# Design review: a minibinder against TraR

The binder covered a mostly helical face of the conjugal transfer protein TraR from Pseudoalteromonas, together with the loops beside it. This surface mixed small nonpolar patches with charged side chains, many of them acidic. Every structure and binding outcome here was computed, and none was measured.

Target sequence: MNSKQTRHFQDQLECELFTVRQALLAELKQSSQNFAGELAKLLEQSSPAKWLDITAEHINPQQYPHVQRLLKLEAALCQIDIGQFGYCCDCEAQLDANAIQTDPTIQRCRKCALRHT

Starting binder, 70 residues: SGMPVRQMLRLIERIGDPAAREEVRSLIRSGEFSLAARVVNRELGTDTPENNRYVEKYAKIYMAELLEAQ

Here is the predicted structure of the unmutated complex.
């Protein structure tokens, strides 16, 4: 994958990251639980780049779909940073272009994904 | 290899103390990636800001892989 294609996916990932961050904040503000209101205040006082780390200190990410998506988005951006974006994390095969277009957060080719089910 | 999941597992395996290895796994599963990186680098004697940022990236990728496997 060339640098122009990678920049395109980086822009797409960053756009969705902003959207998911706003969705997470809205969900926390709508919750009647005290911890959610406190967490929302902490996030508003912090850089959005810190929100995943801050959230992890208060909740289990595996129990919150917006937080799980936030993790997948940040992981994909990390893969861009280390030069691994577009390659399977298990076998190093180049990922299917249509699959990446559909969801740029995928990390495994179809063969390796089936092996894990 | 350059596989991020294997790299994260390799870092954990280099930790000599079994309790620290389990602490790192637990921190990653709970989403505390910065703290997991600090424990790894403390145990390996490589605690620098650069190494902490490096390990944190691999921990995030590793946890995202764990979510897909479930």
């Amino acid at each position: 994958m060339n640098s122009k294609q990678t920049r395109h996916f980086q822009d797409q990932l960053e756009c969705e990251l902003f959207t998911v961050r706003q969705a997470l904040l809205a969900e926390l503000k709508q919750s009647s639980q005290n911890f959610a209101g406190e967490l929302a205040k902490l996030l508003e006082q912090s850089s959005p780049a810190k929100w995943l780390d801050i959230t992890a200190e208060h909740i289990n990410p595996q129990q919150y779909p917006h937080v799980q998506r936030l993790l997948k988005l940040e992981a994909a951006l990390c893969q861009i940073d280390i030069g691994q974006f577009g390659y399977c994390c298990d076998c190093e095969a180049q990922l299917d272009a249509n699959a990446i277009q559909t969801d740029p957060t995928i990390q495994r080719c179809r063969k390796c994904a089936l092996r894990h089910t | 290899s350059g596989m991020p999941v294997r790299q994260m597992l390799r870092l954990i395996e280099r930790i000599g103390d079994p309790a620290a290895r389990e602490e790192v796994r637990s921190l990653i599963r709970s989403g505390e990636f910065s703290l997991a990186a600090r424990v790894v680098n403390r145990e390996l004697g490589t605690d620098t800001p650069e190494n902490n940022r490096y390990v944190e990236k691999y921990a995030k990728i590793y946890m995202a892989e764990l979510l897909e496997a479930q």

Each variant was made from the best design up to that point, called the incumbent, and compared with it. All edits were to the binder.

## 1. M3S

M3, in the binder's N-terminal loop, lay against the target loop from C89 to E92. Relative to the starting design, M3S was predicted to bind better, and it became the incumbent.

The serine hydrogen-bonded to the backbone of target C89 and stayed against E92, bonding to it through its own backbone. Binder I61 also gained a backbone hydrogen bond to target Q107. A small polar residue probably suited the backbone groups of this target loop better than methionine did.

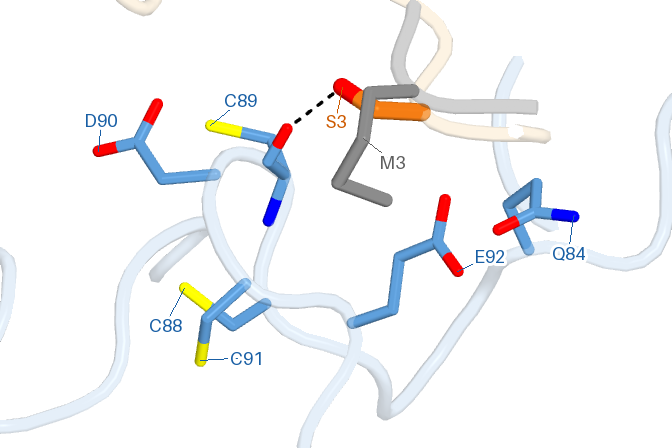
M3S beside target C89, D90 and E92, with the old side chain in gray, the new one in orange and target residues in blue. Dashes in these pictures mark polar contacts in a single prediction; a bond that most other predictions lack is treated as absent in the text.

## 2. I61K

I61, on binder helix 4, rested against target A75, C78 and Q79, with its backbone bonded to Q107. Applied to the incumbent, I61K yielded a far looser predicted binder and was dropped.

No reliable bound arrangement emerged. Burying a charge against this largely nonpolar patch was the likely cost.

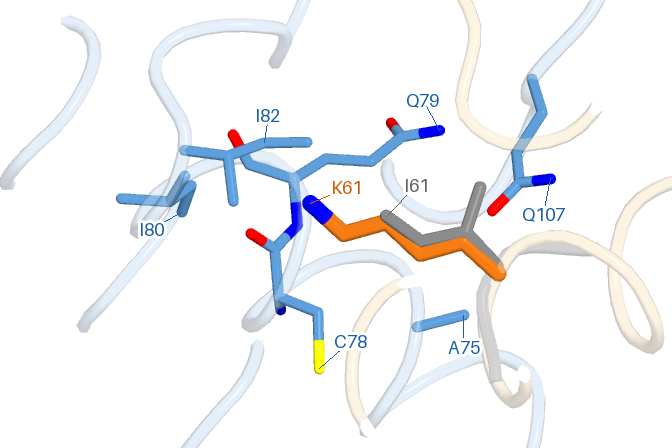
I61K laid onto the earlier design's pose, near target A75, C78, Q79 and I82.

## 3. K57R

K57, on helix 4, touched target C78 and formed a salt bridge with D81. The bottom line on K57R was poorer predicted binding, so lysine stayed.

Arginine kept the same partners and the salt bridge. Elsewhere, binder S3 shifted its packing from target E92 to D90, and binder I61 reached target I82. These contacts did not explain the loss.

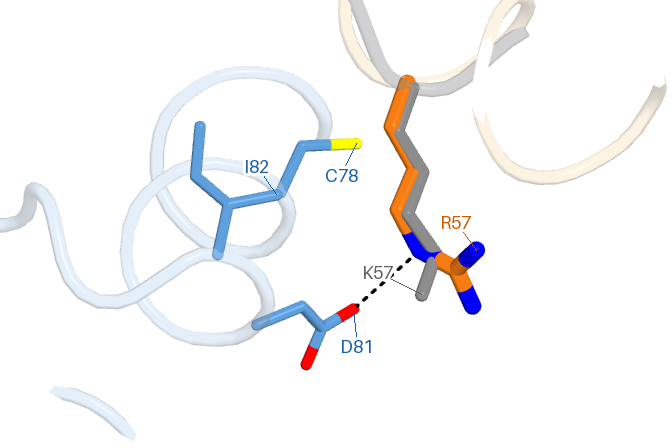
K57R with target C78, D81 and I82.

## 4. A64E

A64, on helix 4, only grazed target L71, A75 and Q107. Had A64E gone ahead, the incumbent would have been the better binder by a wide predicted margin, so alanine was retained.

The variant could not be placed on the target with confidence. Glutamate was probably too large, and too costly to strip of water, for a position facing the target helix.

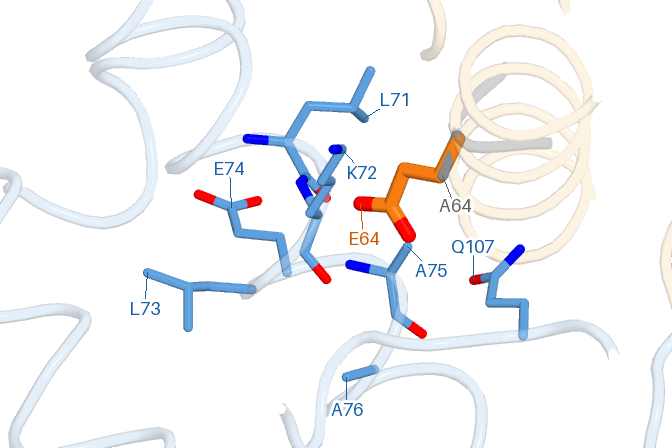
A64E laid onto the earlier design's pose, near target L71, A75 and Q107.

## 5. K57Q

K57Q put a neutral amide in place of the helix 4 lysine that met target C78 and paired with D81. Frankly, the mutant looked like a step backward in the predictions, and it was set aside.

Glutamine still touched target C78 but offered D81 a hydrogen bond instead of a salt bridge. Losing the charge may have hurt, although arginine's result suggested that lysine's shape mattered too.

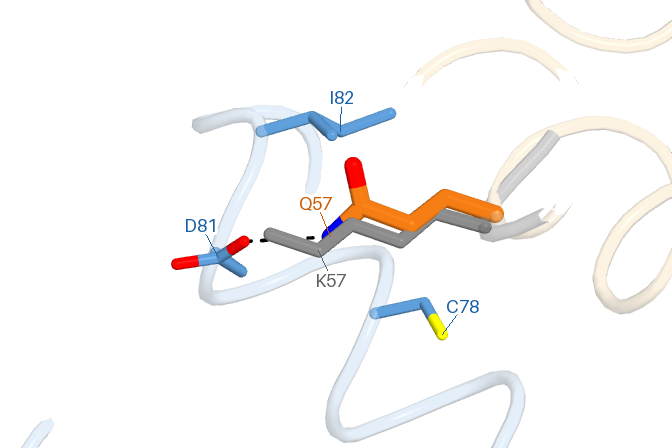
K57Q with target C78, D81 and I82.

## 6. M63I

In the incumbent, M63 of helix 4 leaned on target L71. Relative to that design, M63I was predicted to bind worse and was not kept.

Isoleucine found no consistent partner. Binder I61 lost target A75 and binder L67 lost target Q68, although the binder's N-terminal end gained hydrogen bonds to target C89 and D90. A side chain branched next to the backbone may have disturbed the seating of helix 4.

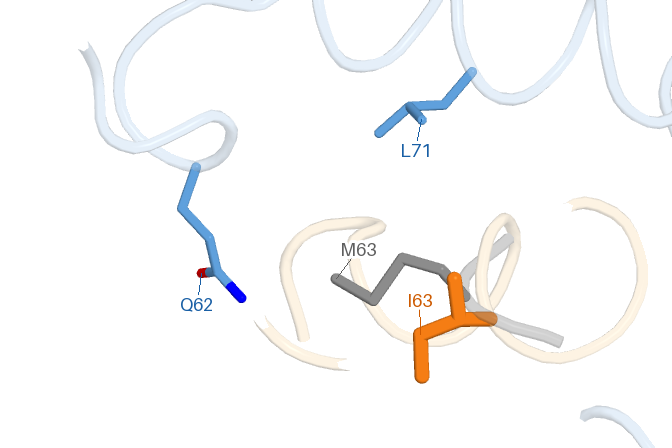
M63I with target Q62 and L71.

## 7. A64Y and L67I

Both edits fell on helix 4, where A64 skimmed target L71, A75 and Q107, and binder L67 lay against target Q62, Q68 and L71. Applied together, they yielded a much looser modelled binder, and neither was carried forward.

The tyrosine pressed against target K72, A75 and Q107 and hydrogen-bonded to the T105 backbone, while the isoleucine kept only L71. Backbone hydrogen bonds from binder G2 to target E92 and from binder I61 to target Q107 disappeared. The ring may have wedged the helix outward, but the two effects could not be separated.

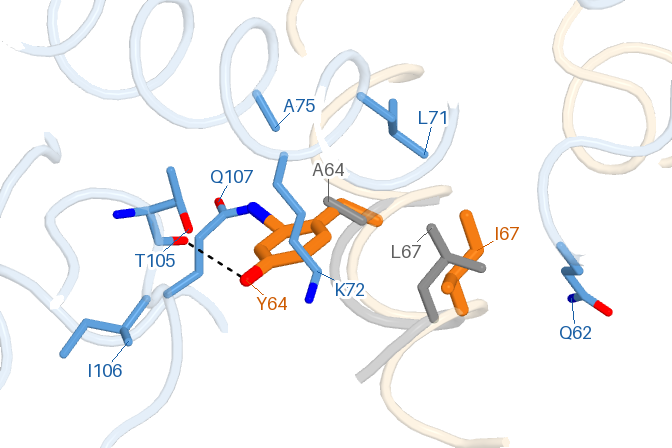
A64Y and L67I with target L71, K72, A75, T105 and Q107.

## 8. K60T

K60, on helix 4, ran along target L71 and C78 and formed a salt bridge with E74. For K60T, the bottom line was weaker computed binding, and the incumbent stood.

Threonine touched target E74, A75 and C78, and nearby binder residues gained some packing. That apparently did not make up for the lost charge pair.

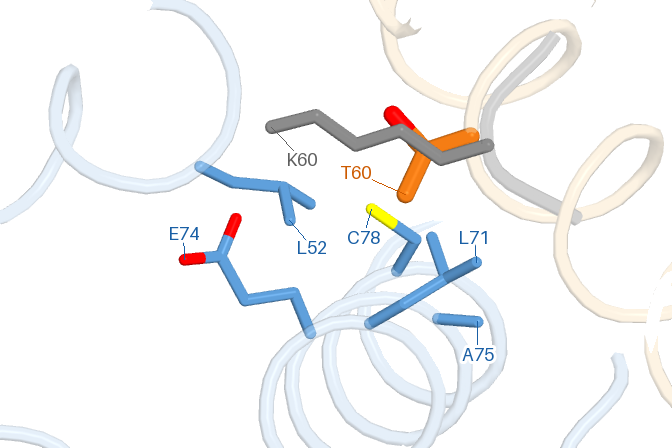
K60T with target L71, E74, A75 and C78.

## 9. P4K and E65K

P4, on helix 1, sat against target I82 and Q84. Binder E65, on helix 4, touched target C89, hydrogen-bonded to Q107 and formed a salt bridge with R108. Had both lysines been adopted, predicted binding would have fallen far below the incumbent's, so both were discarded.

No dependable complex was obtained. Binder K65 may have repelled target R108, and binder K4 may have suited target I82 poorly, but neither edit was tested alone.

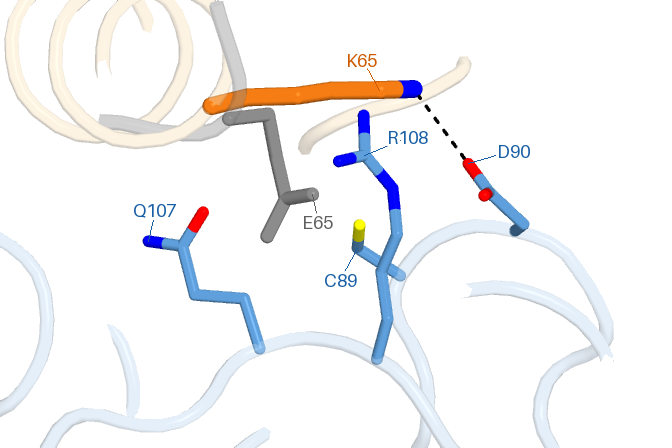
E65K with target C89, D90, Q107 and R108.

## 10. K60H

K60H replaced the helix 4 lysine that contacted target L71 and C78 and paired with E74. In the predictions, this mutant looked like a long step backward, and lysine remained.

Its position on the target was uncertain. Histidine, shorter and mostly neutral, probably shared threonine's inability to pair with target E74, and its rigid ring may have fitted poorly as well.

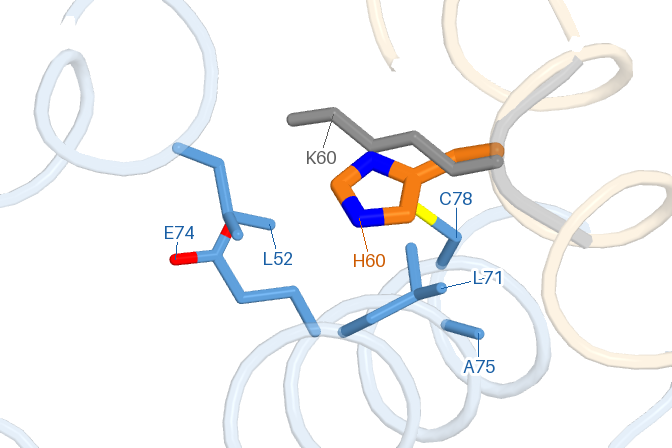
K60H with target L71, E74, A75 and C78.

## 11. E65A

E65A trimmed the helix 4 glutamate that met target C89 and Q107 and was salt-bridged to R108. Relative to the incumbent, it was predicted to bind far better, and it became the new incumbent.

The alanine's backbone hydrogen-bonded to target R108. Binder S3 and E68 gained bonds to the backbones of target D90 and Q107, respectively, and binder I61 reached target I82. The smaller, helix-favoring residue probably let the binder settle against the target loops, which outweighed the salt bridge.

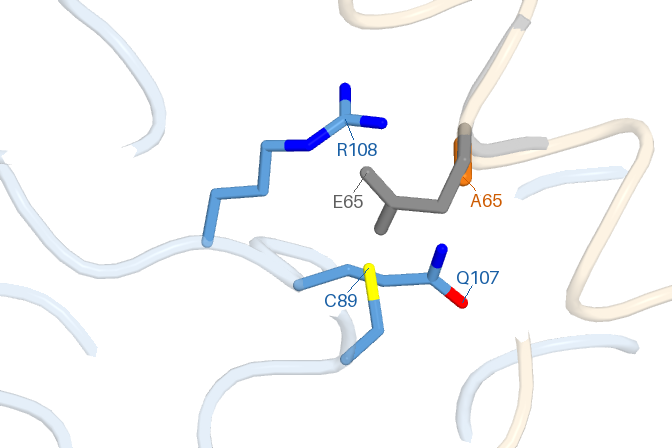
E65A with target C89, Q107 and R108.

## 12. E32N and M63A

E32, in a binder loop, sat near the like charge of target E57, while M63 of helix 4 contacted target L71. Applied as a pair, E32N and M63A yielded a tighter predicted binder, and both were carried forward.

Asparagine only brushed target D53, A56 and E57. Alanine kept the contact with target L71 that isoleucine had lost. Relief of charge repulsion and a compact, unbranched helix residue were both plausible causes, and neither was isolated.

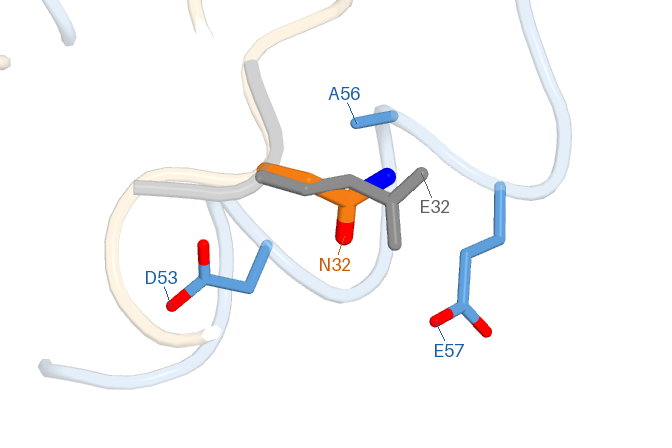
E32N with target D53, A56 and E57.

## 13. P4I

P4 of helix 1 now nestled against target I82, Q84 and C89. P4I came down to poorer predicted binding, so proline stayed.

Isoleucine kept target I82 and Q84 but not C89. Binder S3 and S34 lost their backbone hydrogen bonds to target E92 and D53, respectively. Proline's rigid ring may have held the binder's N-terminal segment in place.

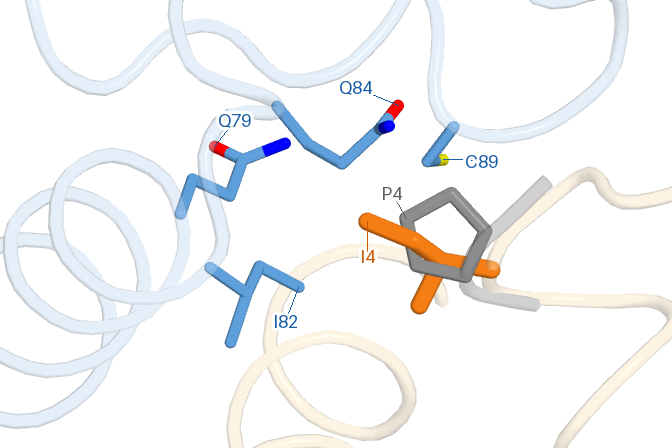
P4I with target I82, Q84 and C89.

## 14. I61L

I61 of helix 4 now contacted target A75, C78, Q79 and I82, with a backbone bond to Q107. Had I61L gone ahead, the incumbent would have remained the better predicted binder, so the edit was dropped.

Leucine kept target A75, C78 and Q79 but lost I82 and Q107, and binder P4 came away from target I82 and Q84. A new salt bridge from binder E68 to target R108 did not compensate. The patch seemed to favor isoleucine's shape as well as its nonpolar character.

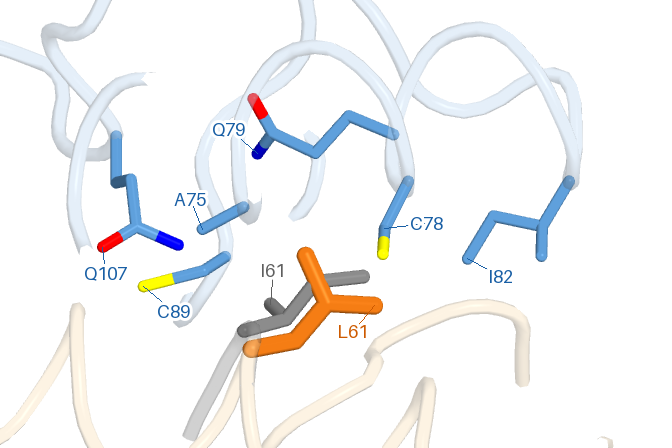
I61L with target A75, C78, Q79, I82 and Q107.

## 15. S3A and E56L

Binder loop residue S3 hydrogen-bonded to the backbones of target C89 and D90 and, through its own backbone, to E92. Binder E56, on helix 4, lay near the like charge of target D53. Honestly, the double mutant looked like a wash in the predictions, and the incumbent stayed.

Alanine gave up the hydroxyl's bonds but touched target D90 and kept the E92 contacts, while leucine had no lasting partner. Reduced repulsion may have offset the lost bonds, or both effects may have been small.

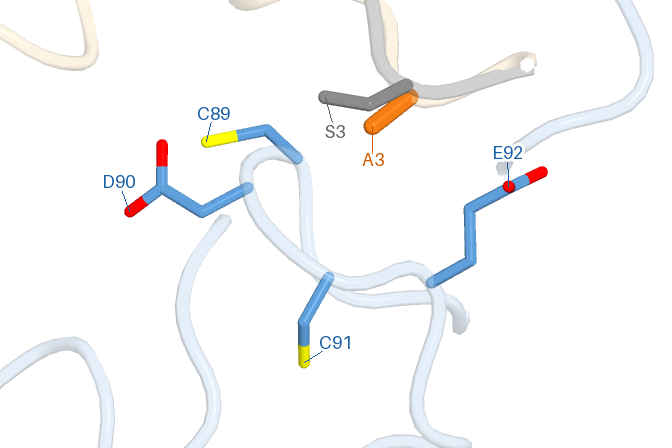
S3A with target C89, D90, C91 and E92.

## 16. L67D

L67, late in helix 4, now rested on target Q68 and K72. Relative to the incumbent, L67D was predicted to bind far worse and was discarded.

Aspartate made only glancing contact with target Q62 and L71, and binder E68 lost its bond to the backbone of target R108. A short, charged side chain probably could not replace leucine's packing along the nonpolar parts of the target's side chains.

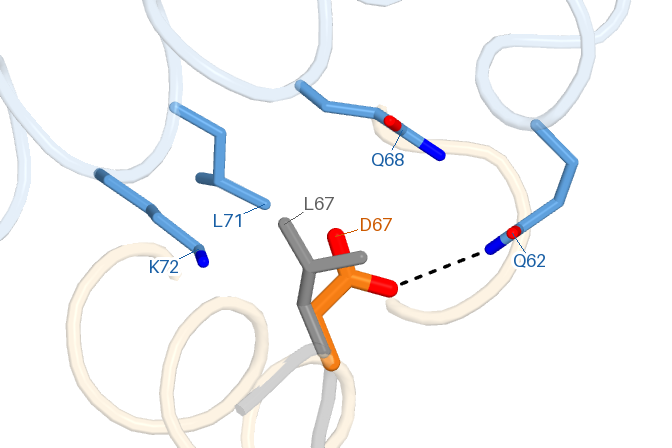
L67D with target Q62, Q68, L71 and K72.

## 17. N32G and Q70K

Both positions lay in binder loops, with N32 just reaching target D53, A56 and E57, and Q70 just reaching target Q62. Applied together, the edits yielded a binder predicted to be about equivalent to the incumbent, which was kept.

Glycine grazed target D53 and A56, and lysine grazed Q62. Both positions were probably too peripheral for these edits to matter much.

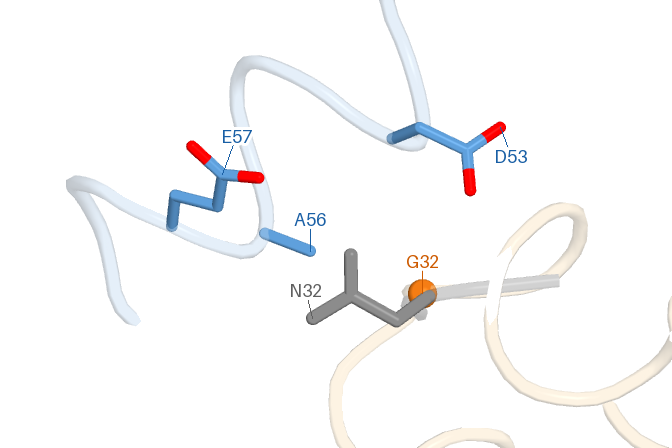
N32G with target D53, A56 and E57.

## The best design and what the target wants

The best design carried M3S, E32N, M63A and E65A. It was predicted to bind far better than the start, with a confidently modelled interface.

Final sequence: SGSPVRQMLRLIERIGDPAAREEVRSLIRSGNFSLAARVVNRELGTDTPENNRYVEKYAKIYAAALLEAQ

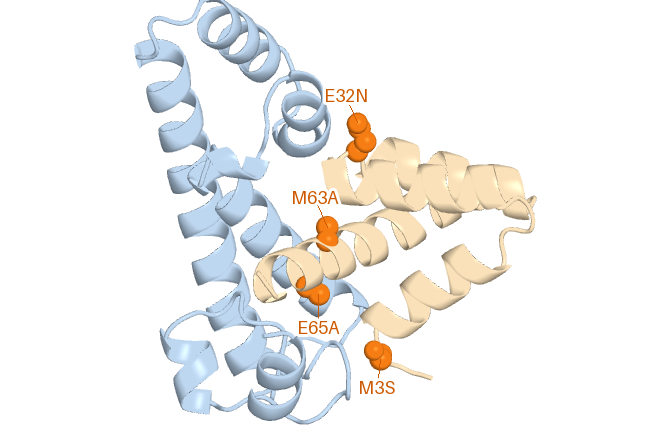
The whole final complex, with the target in pale blue, the binder in pale orange and side chains that differ from the start as orange spheres.

Binder helix 4 carried most of the interface. The predictions favored lysines at 57 and 60, opposite target D81 and E74, isoleucine at 61 on target A75, C78, Q79 and I82, and leucine at 67 along target Q68 and K72. They also favored alanine at binder positions 63 to 65, most clearly at 65, while the evidence for alanine at 63 came from a paired edit.

At the binder's N-terminal end, they favored a small residue at 3 and proline at 4, beside the target loop around C89. Binder F33 on target L52 and L71, and binder Y58 on target I82, added packing but were never varied. A neutral residue at binder position 32 appeared compatible with the acidic edge near target E57.

The predictions ran most strongly against lysine at binder position 61, acidic residues at 64 or 67, and histidine at 60, along with the pairs A64Y with L67I and P4K with E65K. They also disfavored isoleucine at 63, and even the conservative edits K57R and I61L.